Notebook: single changes to a helical minibinder against a DUF6884 domain-containing protein

The target was a DUF6884 domain-containing protein from Enterobacteriaceae, and the sequence used may be one domain of it. The binder was an 88-residue minibinder. Every structure and every outcome below was computed, not measured, and the predicted effects on binding may be wrong.

Target sequence: MSTGNVHLIVTCTRRKTVSAGETVFPDERDVEKAYGVWMERLAQARRRSPPMTAGELYTGQHWSRAAAAAARNGAEMWVISAGLGLLHVSDPVVPYEATFSSMPFSHSRLWESLTARPPAERRSVSLRMLMQARPDERFVVAASPVYLRAVEPDLLAGRYSLCAPEQLTVITSKGYQGPLKDSVIYTNAGMMKGLNTNMTGLNVSCAVQLTGNEEESSTTTHELYA
Starting design, the first baseline: MMNIDELMAFKELLLAIAAALPKLDKKTREKAREIFLKLLDEFNKEAAKLPEKGASEEEKKKIREARKKLYRFYEKQQEKIMKIDAKE

A model of the two together, with the target as the first chain:
């Protein structure tokens, strides 16, 4: 059985409070060259802008619902960012544009670079580090299959470090069938009405429900699949 | 192949490096952080080998507590660095 805090881990949103301007992930086919260019663009952006937190950068209805739920429940909130790595909501960021879907190389190779050579100071640089620091706590990840595949090796290593593998729950759609599937609760379109959400917010809304349920409830799991 | 005592010594080295990070200028700190993360990866690889060689439950607990302490301390150092950088 887990003790301690619950961690809500979501992916970066499209909607940001500040425009990326020129801080857009480069159109390079080689991951190492792309990362080098990206690090320079991020450094230039940091010199031009006062620091802001990840929590101040991301916005939108589903983000706001997740952030409010995390605050109410005393859950920590983290972001998987294709451009910035693993972020705690208090980590310093710059406005940016990057998404795994637009990148031609292995997404897990980029994630390795983001965790090994993070672009800035991070509370925790990797999912493995986060979970190794908290082997007795709970983790709920809401991510599309694309993002989940990108962080899969990191997340598997983190799960291995937990006192019990049931401390990790991953909320994703059935497009994901990789080695994390034993930790997955799959979402589907039938859940939208019950969770009062649309397809875009489905994984996050499900994750929010699970972070707020400190009392064990098989009813919650049943309702999600009803 | 590191035994439990060697892993604990390695942990102490990593703690010392992490403690130094807030004291370094930004440029030097970036290099030191990269080195720290590489060494941390090596620590994790060596620690993973110990359970595979039949580590006792007591040894497994000691490794888990060492990782928890090390990573929590690193987080504390990151918080300190972020406060220093915010004042500038």
């Amino acid at each position: 059985m887990s003790t301690g805090n619950v961690h809500l881990i979501v992916t970066c949103t499209r909607r940001k409070t500040v425009s990326a301007g020129e801080t857009v992930f480069p159109d390079e086919r080689d991951v190492e060259k792309a990362y080098g260019v990206w690090m320079e663009r991020l450094a230039q952006a940091r010199r031009r802008s006062p620091p802001m937190t990840a929590g101040e950068l991301y916005t939108g209805q589903h983000w706001s619902r997740a952030a409010a739920a995390a605050a109410r429940n005393g859950a920590e909130m983290w972001v998987i960012s294709a451009g910035l790595g693993l972020l705690h909501v208090s980590d310093p960021v710059v406005p940016y544009e990057a998404t795994f879907s637009s990148m031609p190389f292995s997404h897990s190779r980029l994630w390795e670079s983001l965790t090994a050579r993070p672009p800035a100071e991070r509370r925790s640089v990797s999912l493995r580090m986060l979970m190794q620091a908290r082997p007795d706590e709970r983790f709920v990840v809401a991510a599309s299959p694309v993002y989940l595949r990108a962080v899969e090796p990191d997340l598997l290593a983190g799960r291995y470090s937990l006192c019990a593998p049931e401390q990790l729950t991953v909320i994703t759609s059935k497009g994901y069938q990789g080695p994390l599937k034993d930790s997955v609760i799959y979402t589907n379109a039938g859940m939208m009405k019950g969770l009062n959400t649309n397809m875009t917010g489905l994984n996050v809304s499900c994750a929010v429900q699970l972070t707020g349920n400190e009392e064990e409830s098989s009813t919650t799991t049943h309702e999600l699949y009803a | 192949m590191m035994n439990i005592d060697e892993l604990m010594a390695f942990k102490e080295l990593l703690l010392a490096i992490a403690a130094a990070l807030p004291k370094l200028d930004k440029k030097t700190r970036e290099k030191a952080r990269e080195i720290f993360l590489k060494l941390l990866d090596e620590f994790n690889k060596e620690a993973a080998k110990l359970p595979e060689k039949g580590a006792s439950e007591e040894e497994k607990k000691k490794i888990r507590e060492a990782r928890k302490k090390l990573y929590r301390f690193y987080e504390k150092q990151q918080e300190k660095i972020m406060k220093i950088d915010a004042k500038e």

In the modelled complex, helices 2 and 3 of the binder made the contacts. They lay against a target surface built from a loop around R117 to R123, a helix carrying R128, M129, Q132 and A133, and the loop after it, from R134 to E137. The surface was rich in arginine, with an acidic residue at E121 and another at E137. From binder helix 2, R29 and R33 formed salt bridges with target E121, L37 packed on P118 and V125, D41 paired with R128, and N44 hydrogen-bonded to Q132. From binder helix 3, Y71 covered M129, Q132 and A133, R72 paired with E137, E75 paired with R134, and E79 paired with R123. Q78 and M82 reached E121 and R122. Each mutant below was compared with the baseline of the moment, which was replaced only when a mutant was predicted to bind better.

1. Our model suggested that the change E to D at position 75 strongly hindered recognition of the target. In the baseline, E75 on binder helix 3 packed on target R123 and formed a salt bridge with R134. For D75 the model settled on no reliable placement, so its contacts could not be read. Aspartate keeps the negative charge but is shorter, and the likely problem was reach. The baseline stayed.

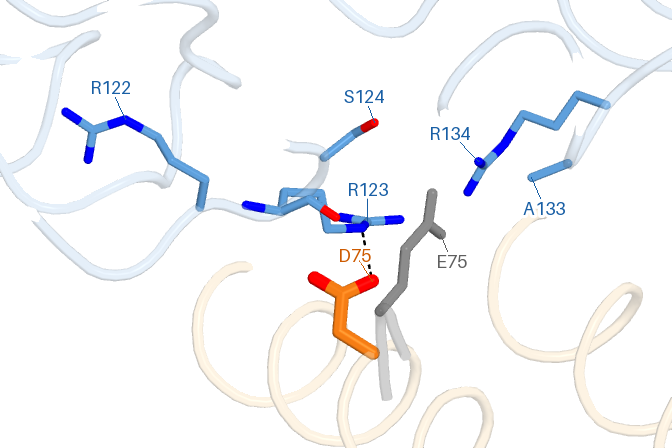
The change E75D in close-up, with the old side chain in gray, the new one in orange and target residues, including R123 and R134, in blue. Throughout, dashed lines are the polar contacts of just the one model drawn; the text follows the consensus of the predictions, so the two can differ.

2. Predicted binding after the change E to L at position 75 was far weaker. The same baseline contacts were at stake: packing on target R123 and the salt bridge with R134. Leucine is similar in bulk to glutamate but has no charge, so it could not pair with either arginine, which probably counted against it. Again the model gave no trustworthy pose, and the baseline was kept.

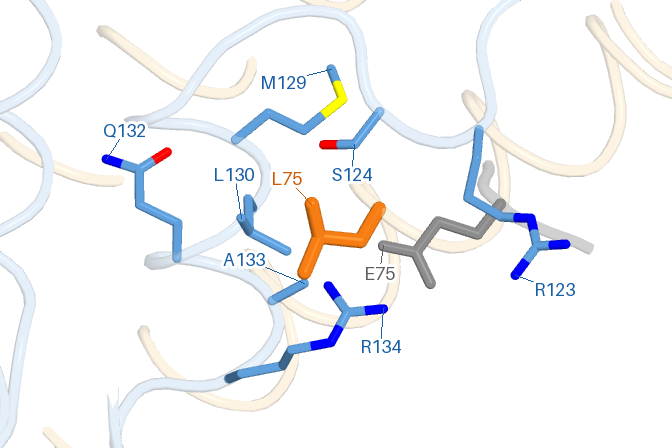
The change E75L laid onto the earlier design's pose, with target residues R123, M129 and R134 among those drawn.

3. Carrying M in place of Y at position 71, the mutant was predicted to form a far weaker interaction with the target than the baseline did. Y71, in the middle of binder helix 3, packed on target M129, Q132 and A133 and also hydrogen-bonded to Q132. Methionine is greasy and flexible, but it has neither the aromatic ring nor the hydroxyl, and losing them may explain the drop. No dependable pose emerged to test that. The baseline was unchanged.

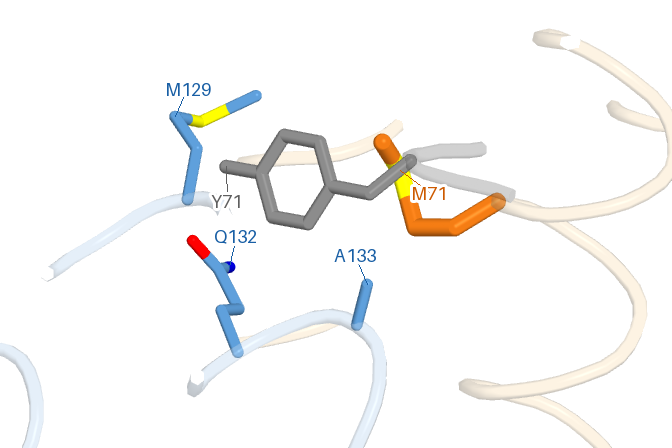
The change Y71M in close-up, beside target residues M129, Q132 and A133.

4. Our model suggested that the change R to Q at position 67 strongly hindered recognition of the target. R67, on binder helix 3, had only packed on target Q132. Glutamine is shorter and uncharged but still polar. The model could not place this mutant with confidence, and the loss of one modest contact does not explain so large a predicted drop. The baseline stayed.

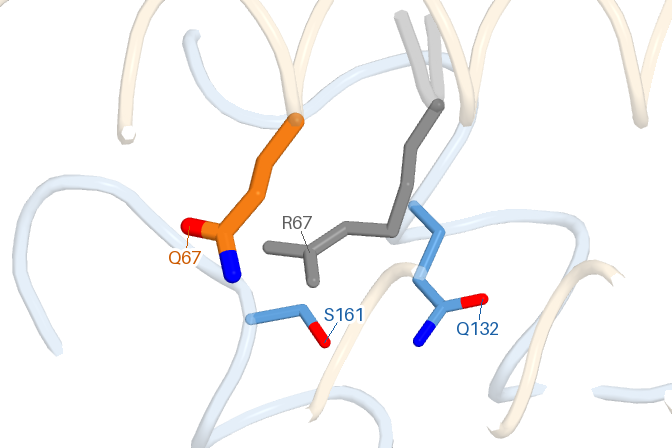
The change R67Q laid onto the earlier design's pose, with target residues Q132 and S161 drawn.

5. Predicted binding after the change L to W at position 37 was about the same. L37, on binder helix 2, packed on target P118 and V125, and W37 packed on the same two residues. Around it, R33 lost its hydrogen bond to the backbone of P118 and its packing there, and E34 came away from R117, while M82 gained packing on R123. The larger aromatic side chain probably kept the greasy contact at some cost to its neighbours. With no predicted gain, the baseline was retained.

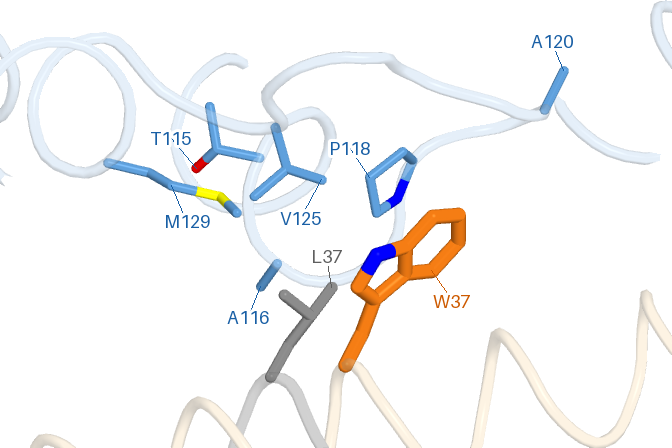
The change L37W in close-up, with target residues P118, V125 and M129 among those drawn.

6. Carrying I in place of R at position 33, the mutant was predicted to form a weaker interaction with the target than the baseline did. R33, on binder helix 2, had hydrogen-bonded to the backbone of target P118, packed on that proline and formed a salt bridge with E121. I33 made only slight contact with E121. Isoleucine cannot pair with an acid, which probably outweighed a new salt bridge between binder K68 and target D136. The baseline stayed.

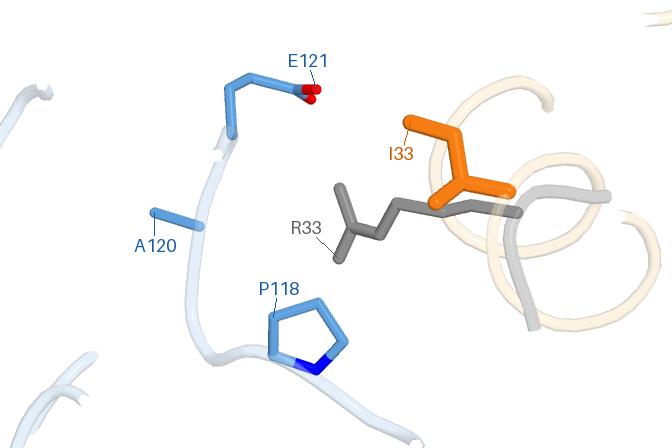
The change R33I in close-up, with target residues P118, A120 and E121.

7. Our model suggested that the change N to D at position 44 enhanced recognition of the target. N44, near the end of binder helix 2, had packed on target R128 and hydrogen-bonded to Q132. D44 gave up the bond to Q132 and formed a salt bridge with R128 instead. R33 also lost its packing on P118. A negative charge facing an arginine plausibly accounts for the gain. This mutant became the new baseline, and D44 was carried forward.

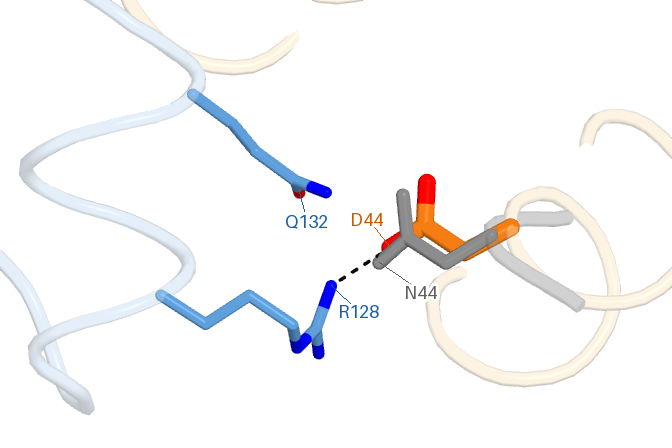
The change N44D in close-up, with target residues R128 and Q132.

8. Predicted binding after the change R to E at position 33 was far weaker. In the new baseline, R33 still hydrogen-bonded to the backbone of target P118 and paired with E121. E33 placed a negative charge near that same acid, and binder E75 lost its packing on R123. Repulsion between like charges is the likely reason. The baseline, with D44, was kept.

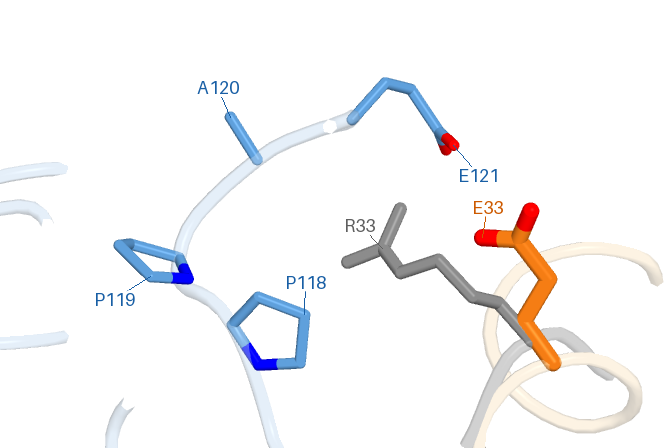
The change R33E in close-up, with target residues P118 and E121 among those drawn.

9. Carrying Y in place of R at position 72, the mutant was predicted to form a far weaker interaction with the target than the baseline did. In this baseline R72, on binder helix 3, packed on target A133 and sat close to the like-charged R134. Y72 hardly met A133. On helix 2, L37 exchanged its packing on P118 and V125 for M129, and R33 lost its hydrogen bond to the backbone of P118. Tyrosine's rigid ring may have fitted poorly here. The baseline stayed.

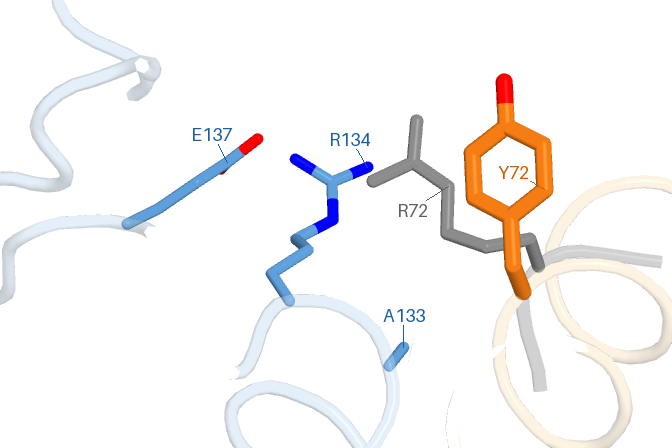
The change R72Y in close-up, with target residues A133, R134 and E137.

10. Our model suggested that the change Y to K at position 71 strongly hindered recognition of the target. Y71 still packed on target M129, Q132 and A133 and hydrogen-bonded to Q132. Lysine is long and charged but has no ring to cover that patch, and it adds positive charge near R128 and R134, either of which could have hurt. The model found no convincing pose. The baseline was unchanged.

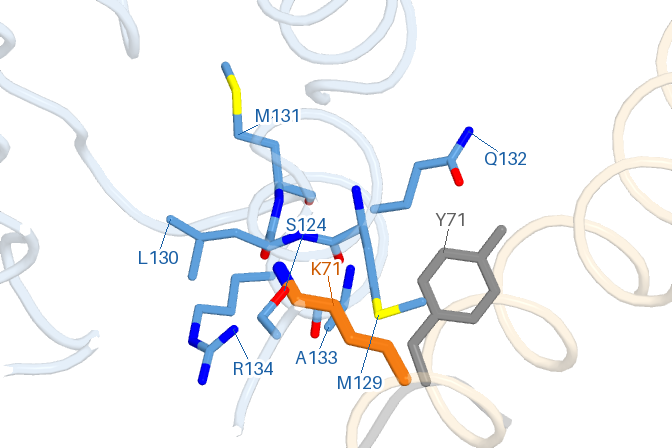
The change Y71K laid onto the earlier design's pose, with target residues M129, Q132 and A133 among those drawn.

11. Predicted binding after the change E to A at position 75 was far weaker. E75 had packed on target R123 and paired with R134, whereas A75 only grazed R134. Elsewhere, R33 lost its hydrogen bond to the backbone of P118, E34 left R117, and L37 moved from P118 to M129. Alanine has neither the length nor the charge to hold an arginine, the probable root of the loss. The baseline stayed.

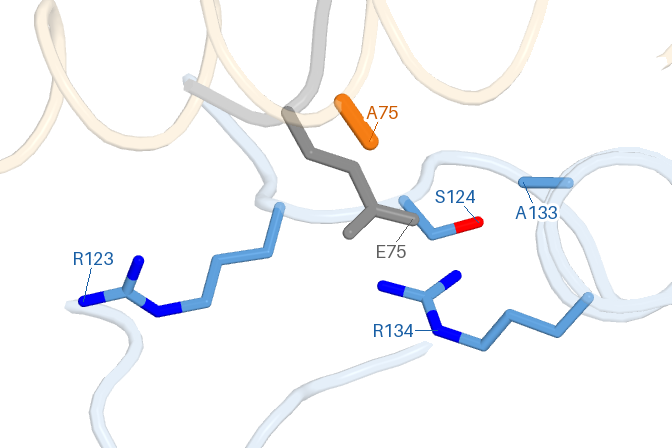
The change E75A in close-up, with target residues R123, A133 and R134 among those drawn.

12. Carrying V in place of R at position 72, the mutant was predicted to form a weaker interaction with the target than the baseline did. V72 kept the packing on target A133 and removed the like charge near R134. Even so, binder E75 and E79 lost their packing on R123, and M82 lost its packing on P92. The contacts at position 72 itself do not explain the drop; the losses around it may. The baseline was kept.

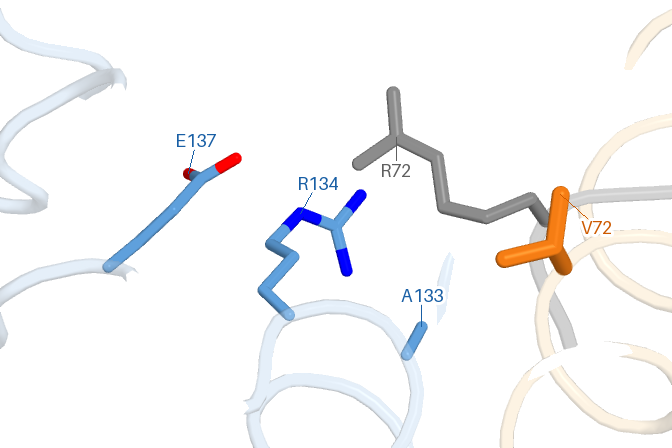
The change R72V in close-up, with target residues A133, R134 and E137.

13. Our model suggested that the change R to M at position 67 enhanced recognition of the target. In this baseline R67 scarcely met target Q132, while M67 packed on it. R33 lost its hydrogen bond to the backbone of P118, yet the overall prediction still improved. A flexible, uncharged side chain probably settled more easily against Q132. This mutant became the baseline, now carrying both D44 and M67.

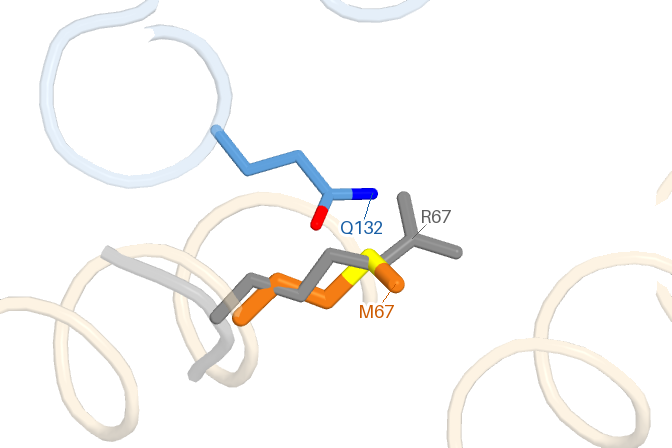
The change R67M in close-up, beside target residue Q132.

14. Predicted binding after the change L to I at position 13 was about the same. L13 lies on binder helix 1 and had no steady contact with the target, and neither did I13. Swapping one greasy residue for another of equal size, away from the interface, would be expected to matter little. The baseline stayed.

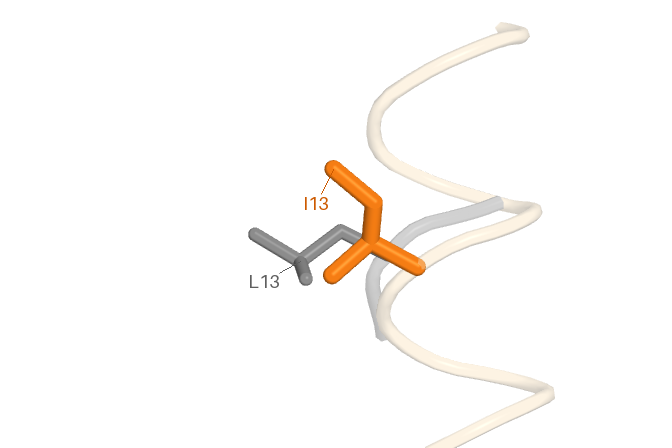
The change L13I in close-up, with no target residue near enough to be drawn.

15. Carrying F in place of L at position 37, the mutant was predicted to form a weaker interaction with the target than the baseline did. L37 had packed on target P118 and V125; F37 kept V125 but lost P118, and E34 lost its packing on R117. The flat ring probably filled this spot less well than leucine. The baseline was kept.

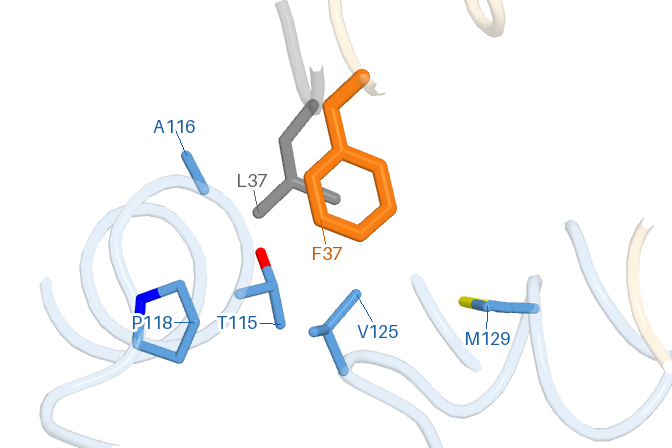
The change L37F in close-up, with target residues P118, V125 and M129 among those drawn.

The overall best was therefore the mutant carrying N44D and R67M, predicted to bind far better than the starting design.

Final design: MMNIDELMAFKELLLAIAAALPKLDKKTREKAREIFLKLLDEFDKEAAKLPEKGASEEEKKKIREAMKKLYRFYEKQQEKIMKIDAKE

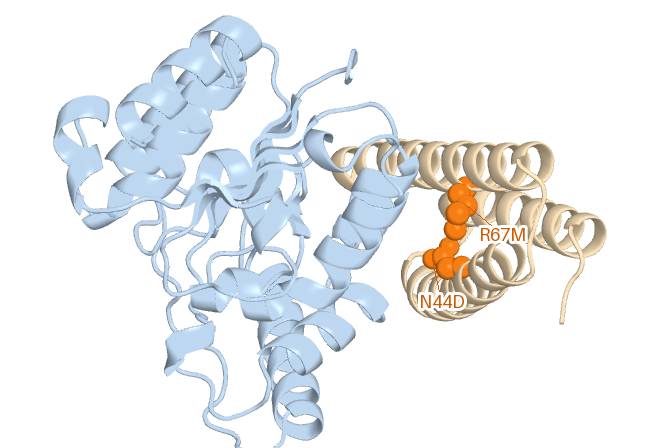
The whole final complex, with the target in pale blue, the binder in pale orange and the changed side chains, D44 and M67, as orange spheres.

What this target wants from a binder, as far as these predictions go, is charge matched to its own, with a greasy and aromatic core between. At position 75 they favor glutamate, facing R123 and R134: the shorter acid, the greasy residue and the small one were all predicted far worse. At position 44 aspartate was favored over asparagine, facing R128. At position 33 the predictions favor arginine opposite E121; a greasy residue there was weaker, and an acid much weaker.

Position 71 calls for tyrosine over M129, Q132 and A133, since neither a flexible greasy chain nor a charged one replaced it. Position 37 suits a greasy side chain against P118 and V125; leucine did at least as well as the larger aromatics, though tryptophan and phenylalanine were tried on different baselines. At position 67 methionine was favored against Q132, while glutamine did badly for reasons the contacts leave open. Arginine was the best of the residues tried at position 72, where it paired with E137 in the final model, but its closeness to R134 makes the reason uncertain.

The things to avoid are an acid beside E121, a shortened or uncharged side chain at position 75, and the loss of the ring at position 71.